A glutamate sat in the middle of the site, on a helix of the target, a DUF177 domain-containing protein. Around it lay a short strand and acidic loops.

Target sequence: MKIPFSKINTKEYPFKLNLENIIFEGNLVKINPKLVKINAIMQGFIYRPCDSCGTELELEIKENLELFASDGIFKDEANELSNTIEFFDGHIDLIEVAISELEAYLSDYFYCINCNN

Starting minibinder, 69 residues: NSADLFEIAEEFRKEVREKVKHVKNEEEIMDLLEEVLKEIEENYDGFAQIVLKQILKKILKKKLERLNQ

This is the structural model for those sequences.
Amino acid sequence: MKIPFSKINTKEYPFKLNLENIIFEGNLVKINPKLVKINAIMQGFIYRPCDSCGTELELEIKENLELFASDGIFKDEANELSNTIEFFDGHIDLIEVAISELEAYLSDYFYCINCNN
Amino acid sequence: NSADLFEIAEEFRKEVREKVKHVKNEEEIMDLLEEVLKEIEENYDGFAQIVLKQILKKILKKKLERLNQ
Repeated sequence: MKIPFSKINTKEYPFKLNLENIIFEGNLVKINPKLVKINAIMQGFIYRPCDSCGTELELEIKENLELFASDGIFKDEANELSNTIEFFDGHIDLIEVAISELEAYLSDYFYCINCNN
Repeated sequence: NSADLFEIAEEFRKEVREKVKHVKNEEEIMDLLEEVLKEIEENYDGFAQIVLKQILKKILKKKLERLNQ
């Protein structure tokens, strides 16, 4: 799902994505000529191995997301850890946003009941 | 393809997790950020670059939060 930067203005642009058992739903809002703010909820389930014993566990996800999409290069010298994704073809790829945020969420450790003390 | 990307992401998480174990302060976080961002930009492009950068920033931001507690 690619949305042209030129179609996004100061009025909320709604979106909804389904990635298997995960729903990404929210809106896009133009902040300035270069930046679009993404407000979303990532909600659903994913199956992954326990980080201790490897037993498959059902991980329930319900996360509020706030990030930015940049039309071209974006440099924030005051916050180098800012959550901004650069695009270079004049479009925001919401599938790429959703997958990258899910993979970042999975950077934490998750344990099954037997390993979770 | 996407299957390869998920495997790349998993290996990258393990690598960054190992590197942050011994980080002691914000200066070292920013040095690691610069080092690993350069590696990502040299070895990956497109969607893979986006995914790995978001993983890196999440891990480092969480480490910074723990150091400030």

All structures described here, and every gain, loss or tie, were computed rather than measured.

That glutamate, the target's Glu103, met Phe6 and Arg13 from the binder's first helix and Val51 and Ile55 from its third. The third helix also reached the target's strand at Ile85, while the second lay against the target's loop at Glu80 and Leu81. Each mutant was built on the running best, initially the starting design.

The first mutant combined R13E and R17M. The binder's Arg13 had formed a salt bridge with the target's Glu103 and hydrogen-bonded to its backbone, while Arg17 had bonded to the target's backbone at Ser107 and Asp108. Predicted affinity fell sharply. Glu13 touched only Ser107, and Met17 only the target's Tyr109. Losing those polar contacts, and bringing a negative charge to an acidic surface, probably explained the drop.

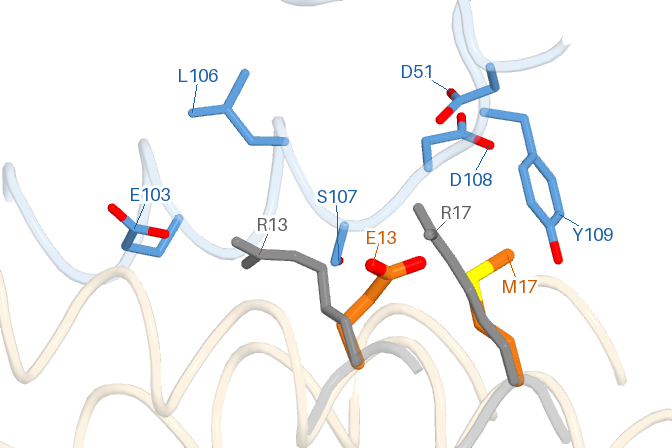
R13E and R17M near the target's Glu103, Ser107 and Tyr109, with old side chains gray, new ones orange and target residues blue. Dashes in these pictures mark polar contacts in a single prediction; the text follows the consensus of the predictions, so the two can differ.

I50Y and L60F enlarged two third-helix residues: Ile50 had rested on the target's Ile85, and Leu60 had grazed its Leu81. This mutant ranked far lower. Tyr50 spread over the target's Thr84, Ile85 and Ser100, Phe60 found no lasting contact, and the binder shifted, loosening its second helix from the loop. The added bulk may not have fitted the original pose.

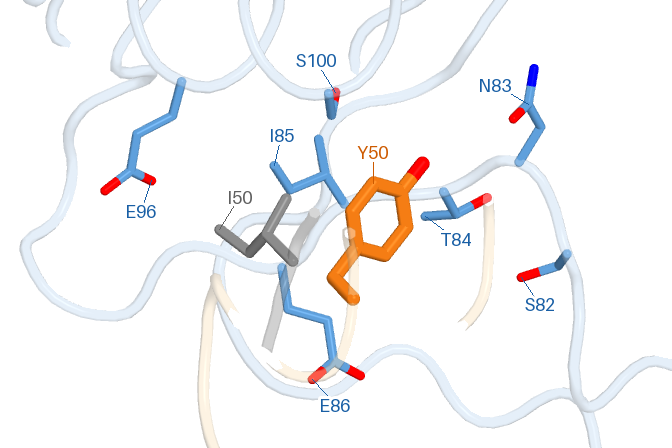
I50Y beside the target's Thr84, Ile85 and Ser100.

R13N with I50L replaced the arginine paired with the target's Glu103 and the isoleucine on its Ile85. The calculation strongly disfavored the pair. Leu50 kept Ile85 and added the target's Ser100, but Asn13 reached only Ser107, and the binder's Arg17, Lys57 and Ile59 also lost contacts. Asparagine, short and neutral, was probably a poor stand-in for arginine.

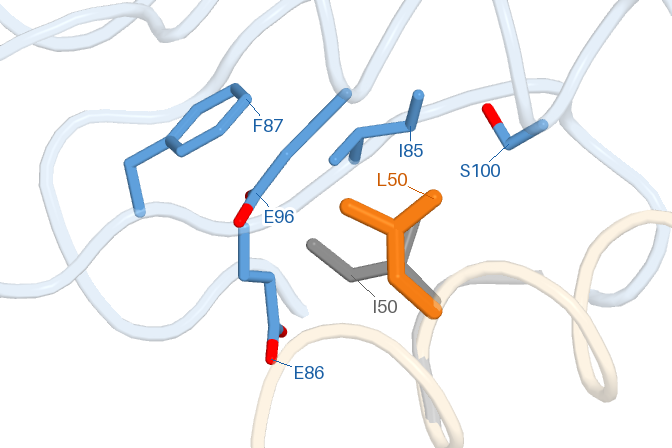
I50L beside the target's Ile85 and Ser100.

L33F and I50M came next. The binder's Leu33 had lain against the target's Glu80 and Leu81, and Ile50 against its Ile85. The ranking hardly moved, so neither was kept. Phe33 touched only Leu81, while Met50 extended from Ile85 to the target's Phe87, Glu96 and Ser100. A flexible chain seemed to fit there, though the wider contact brought no net gain.

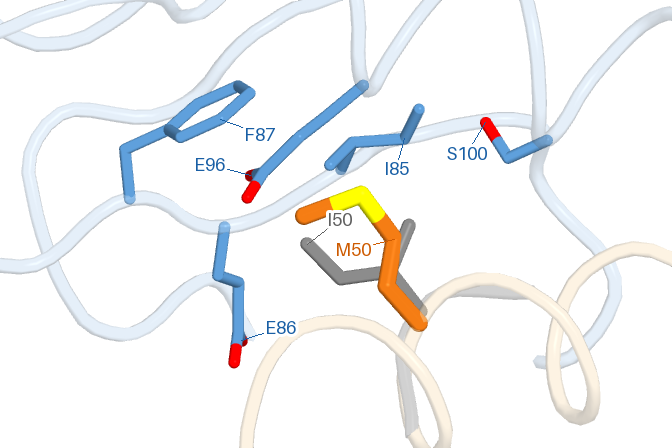
I50M among the target's Ile85, Phe87, Glu96 and Ser100.

F6H and K61Y changed a phenylalanine that leaned on the target's Glu103 and a lysine that brushed its Leu81. Predicted affinity stayed level. His6 added a hydrogen bond to Glu103, and Tyr61 remained at the fringe. The new bond may have done little more than replace one to water.

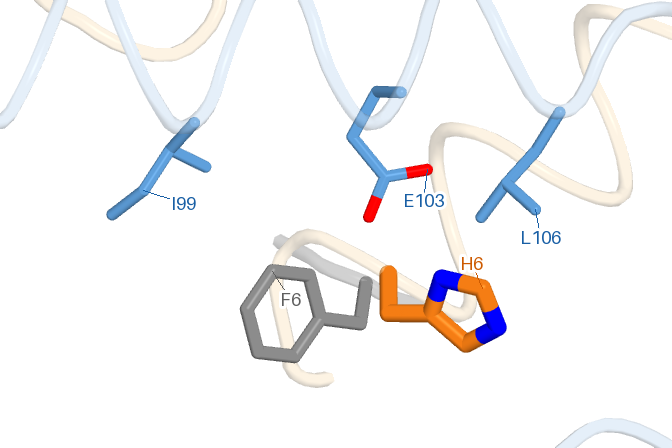
F6H near the target's Ile99, Glu103 and Leu106.

F6D and F47L removed two aromatic rings, one from the target's Glu103 and the other from its Glu96 and Ile99. The calculation was indifferent, and the starting design remained the running best. Leu47 kept the same neighbors, while Asp6 put a negative charge close to Glu103. The contacts did not explain why that repulsion was tolerated.

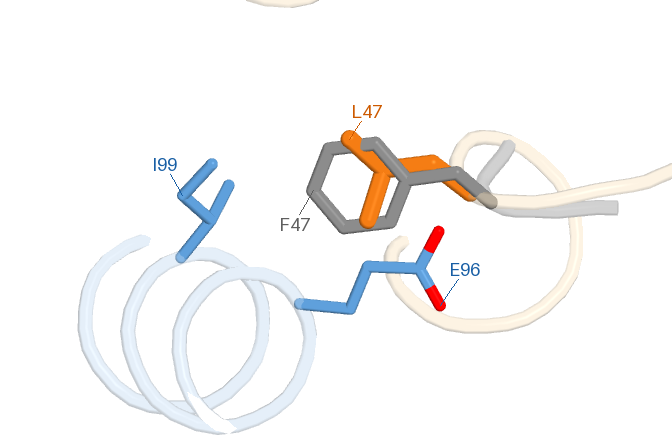
F47L against the target's Glu96 and Ile99.

F47L was then paired with E34R, at a second-helix glutamate that had made no consistent contact with the target. Predicted affinity rose, and this mutant became the running best. Arg34 formed a salt bridge with the target's Glu80, and Leu47 again covered Glu96 and Ile99 as phenylalanine had. Reversing the charge beside an acidic loop was the likelier cause, although E34R was never tested alone.

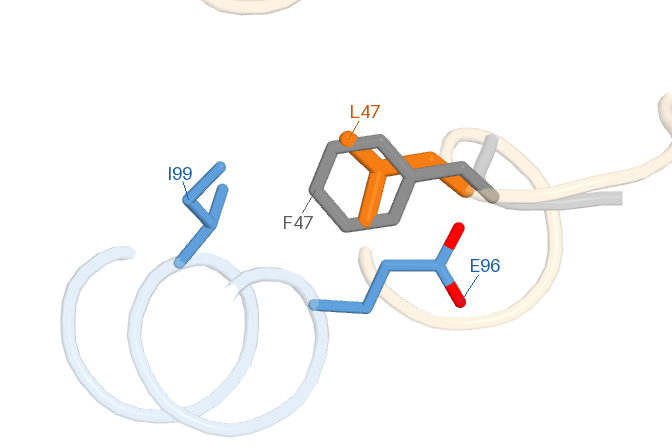
F47L beside the target's Glu96 and Ile99.

I59M and K61R altered the third helix, where Ile59 touched the target's Ser107 and Lys61 now hydrogen-bonded to the backbone of its Leu81. The mutant tied with the running best and was set aside. Both new residues preserved those contacts, and Arg61 also reached the target's Asn83, while the binder's Phe6 slipped off Glu103. These conservative substitutions apparently offered little new chemistry.

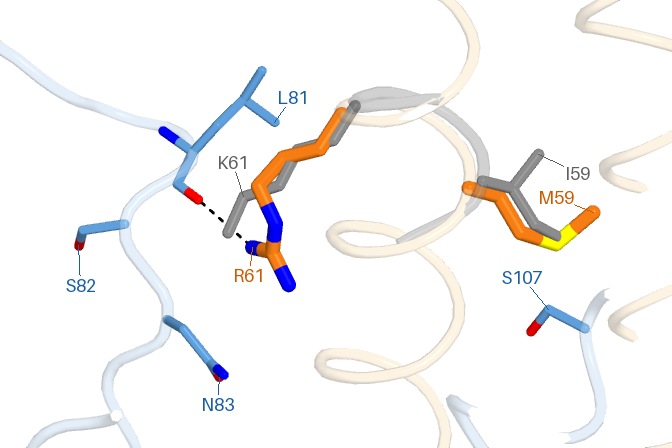
I59M and K61R with the target's Leu81, Asn83 and Ser107.

R17M and L33R replaced the arginine bonded to the target's backbone at Ser107 and Asp108 and the leucine on its Glu80 and Leu81. Predicted affinity was essentially unchanged. Met17 lay on the target's Asp108 and Tyr109 without hydrogen bonds, and Arg33 took over the Glu80 salt bridge from Arg34. New hydrogen bonds from the binder's Arg13 and Lys57 may have offset the losses. That R17M was tolerated here pointed toward R13E as the main liability in the first mutant.

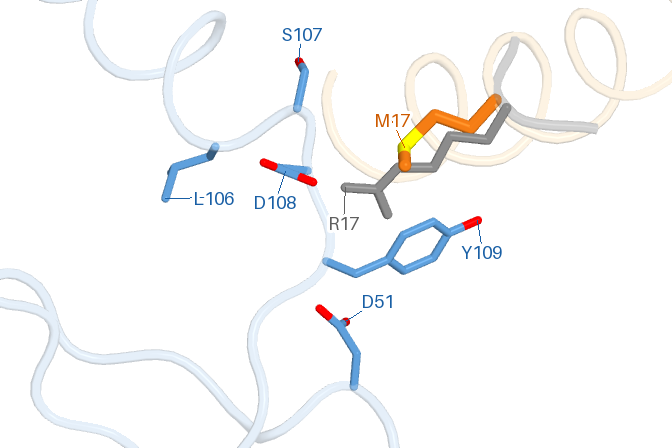
R17M near the target's Ser107, Asp108 and Tyr109.

L33F and K58R changed that same leucine and a lysine whose only partner had been the target's Ala104. The mutant ranked higher, and both substitutions were carried forward. Phe33 kept the leucine's contacts. Arg58 bonded to the Ala104 backbone, lay against the target's Tyr105 and formed a salt bridge with its Asp108, while Arg17 gained one with the target's Asp51. Arginine's reach and broad charged tip plausibly suited this end of the helix, though Phe33 may have contributed.

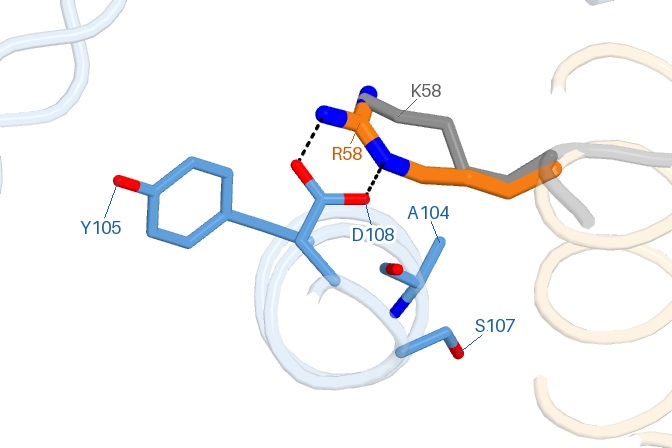
K58R beside the target's Ala104, Tyr105 and Asp108.

I55L and K57I followed. The binder's Ile55 had sat on the target's Glu103, and Lys57 had lain along its Leu81, bonding to the backbone of Ser82 and Thr84. Together they were expected to hurt badly. Leu55 moved to the target's Ser107, Ile57 kept only Leu81, and the binder's Arg13 lost its hold on Glu103. Isoleucine's side chain cannot donate hydrogen bonds, and the altered branching at position 55 may have dislodged Arg13.

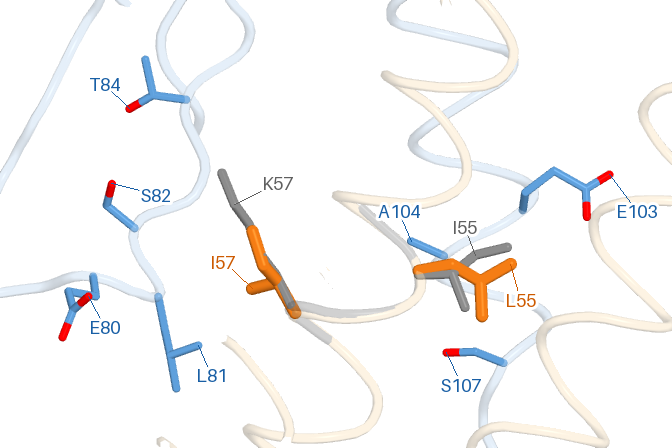
I55L and K57I with the target's Leu81, Ser82, Thr84, Glu103 and Ser107.

R17F and K61W exchanged positive charges for aromatic rings. Arg17 had engaged the target's Asp51 and its backbone at Ser107 and Asp108, and Lys61 the backbone of its Leu81. Predicted affinity fell. Both rings stayed against the target without those polar bonds, and the binder's Arg58 lost its contacts with Tyr105 and Asp108. Packing alone seemed unable to replace the polar network.

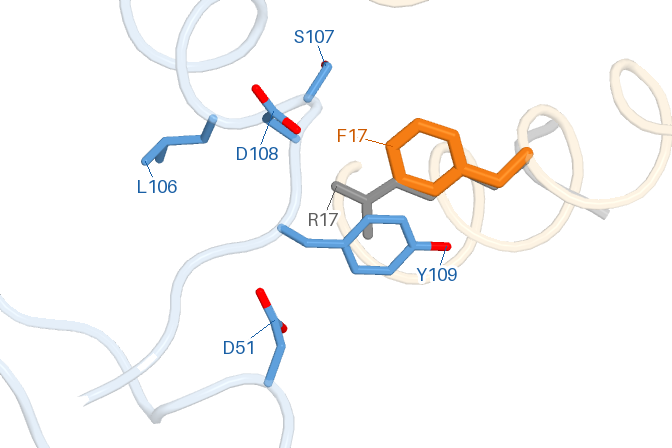
R17F near the target's Asp51, Ser107, Asp108 and Tyr109.

R17Y and I50Y put tyrosines in place of the same arginine and of the isoleucine on the target's Ile85. The result ranked far below the running best. Tyr17 kept a bond to the target's Ser107 backbone but none to its Asp51 or Asp108. Tyr50 bonded to the target's Glu86 backbone, while the binder's Gln54 and Lys57 lost contacts with the strand. Both mutants carrying Tyr50 had fared poorly, suggesting that the ring crowded this spot.

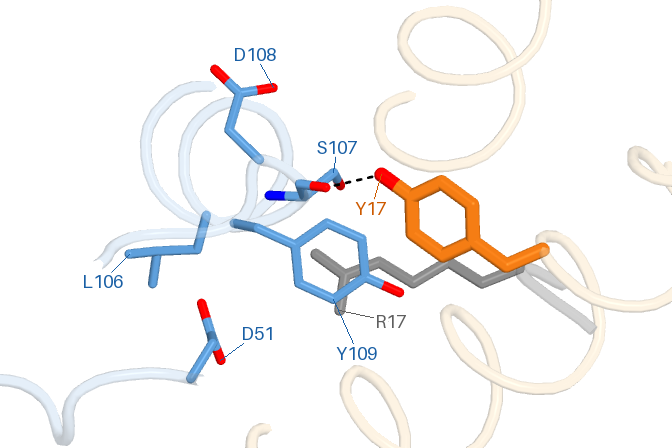
R17Y near the target's Asp51, Ser107 and Tyr109.

R13L and I55Y changed two binder residues that converged on the target's Glu103. A steep fall in predicted affinity followed. Tyr55 hydrogen-bonded to Glu103, but Leu13 touched only Ser107, and Arg17 let go of the target's Asp51 and Asp108. A neutral donor apparently could not make up for the salt bridge. Every replacement of Arg13 had come with a large loss, although always alongside another substitution.

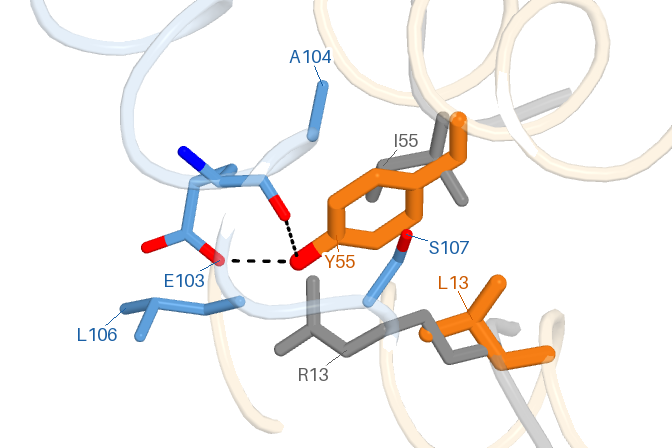
R13L and I55Y around the target's Glu103, Ala104 and Ser107.

R58I and I59L replaced the arginine spanning the target's Ala104, Tyr105 and Asp108 and the isoleucine on its Ser107. This pair was heavily disfavored by the calculation. Ile58 retained only Ala104, Leu59 stayed on Ser107, and Arg17 lost its salt bridge to the target's Asp51. Removing a positive charge from this acidic patch was the most plausible cause.

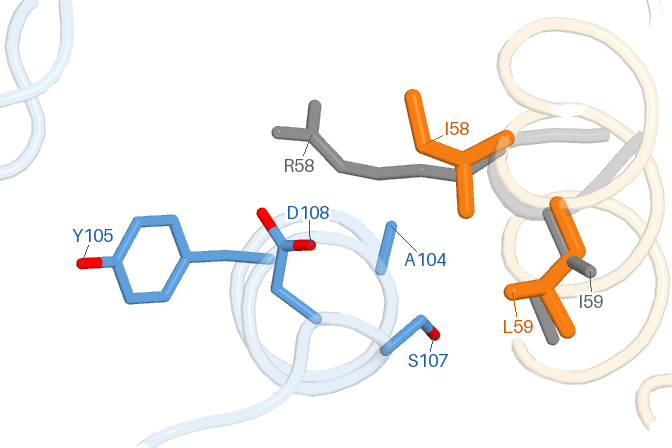
R58I and I59L beside the target's Ala104, Tyr105, Ser107 and Asp108.

S2M and I59R changed a serine with no regular target contact and, again, the isoleucine on the target's Ser107. The calculation favored this mutant, which became the running best. Arg59 hydrogen-bonded to the side chain and backbone of Ser107 and formed a salt bridge with Asp108, which the binder's Lys62 gave up. Met2 only skimmed the target's Ile99, so Arg59 was the likelier contributor, though the two were not separated.

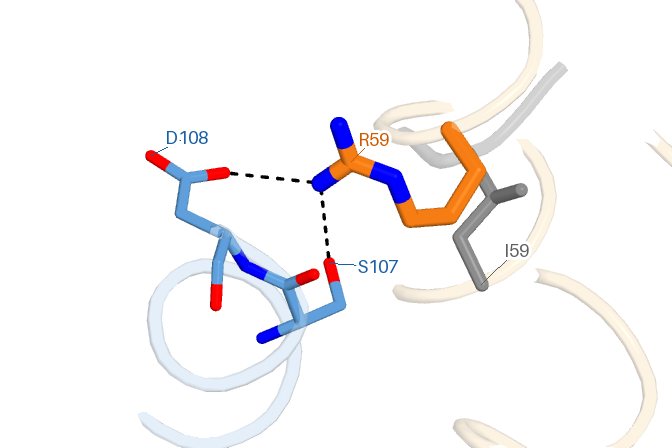
I59R beside the target's Ser107 and Asp108.

That mutant was the best overall and ranked far higher than the start. It carried S2M, L33F, E34R, F47L, K58R and I59R.

Final sequence: NMADLFEIAEEFRKEVREKVKHVKNEEEIMDLFREVLKEIEENYDGLAQIVLKQILKRRLKKKLERLNQ

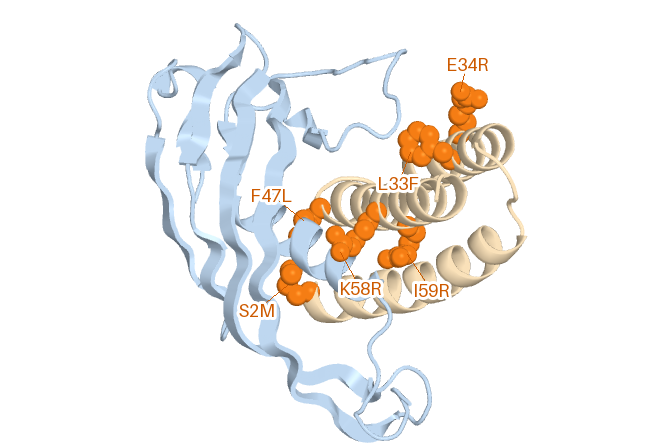
The whole final complex, with the target pale blue, the binder pale orange and the side chains that differ from the start as orange spheres.

Taken together, the predictions favored a binder that met this acidic target with arginines able to pair with carboxylates and hydrogen-bond to the backbone. The binder's Arg13 on the target's Glu103 appeared the least dispensable. The best design also placed Arg58 and Arg59 on the target's Asp108, Arg34 on its Glu80, and Arg17 between its Asp51 and the end of its helix, although methionine at 17 had been tolerated in an earlier background. The binder's Lys57 and the never-varied Gln54 supplied further hydrogen bonds.

Among the binder's nonpolar positions, the calculation accepted isoleucine or methionine at 50 and leucine or phenylalanine at 33 and 47, and it preferred designs that kept Ile55. Position 6 was permissive. With the caveat that substitutions always came in pairs, the predictions argued against replacing Arg13, putting tyrosine at 50 or an aromatic ring at 17, and trading the positive charge at 57 or 58 for isoleucine.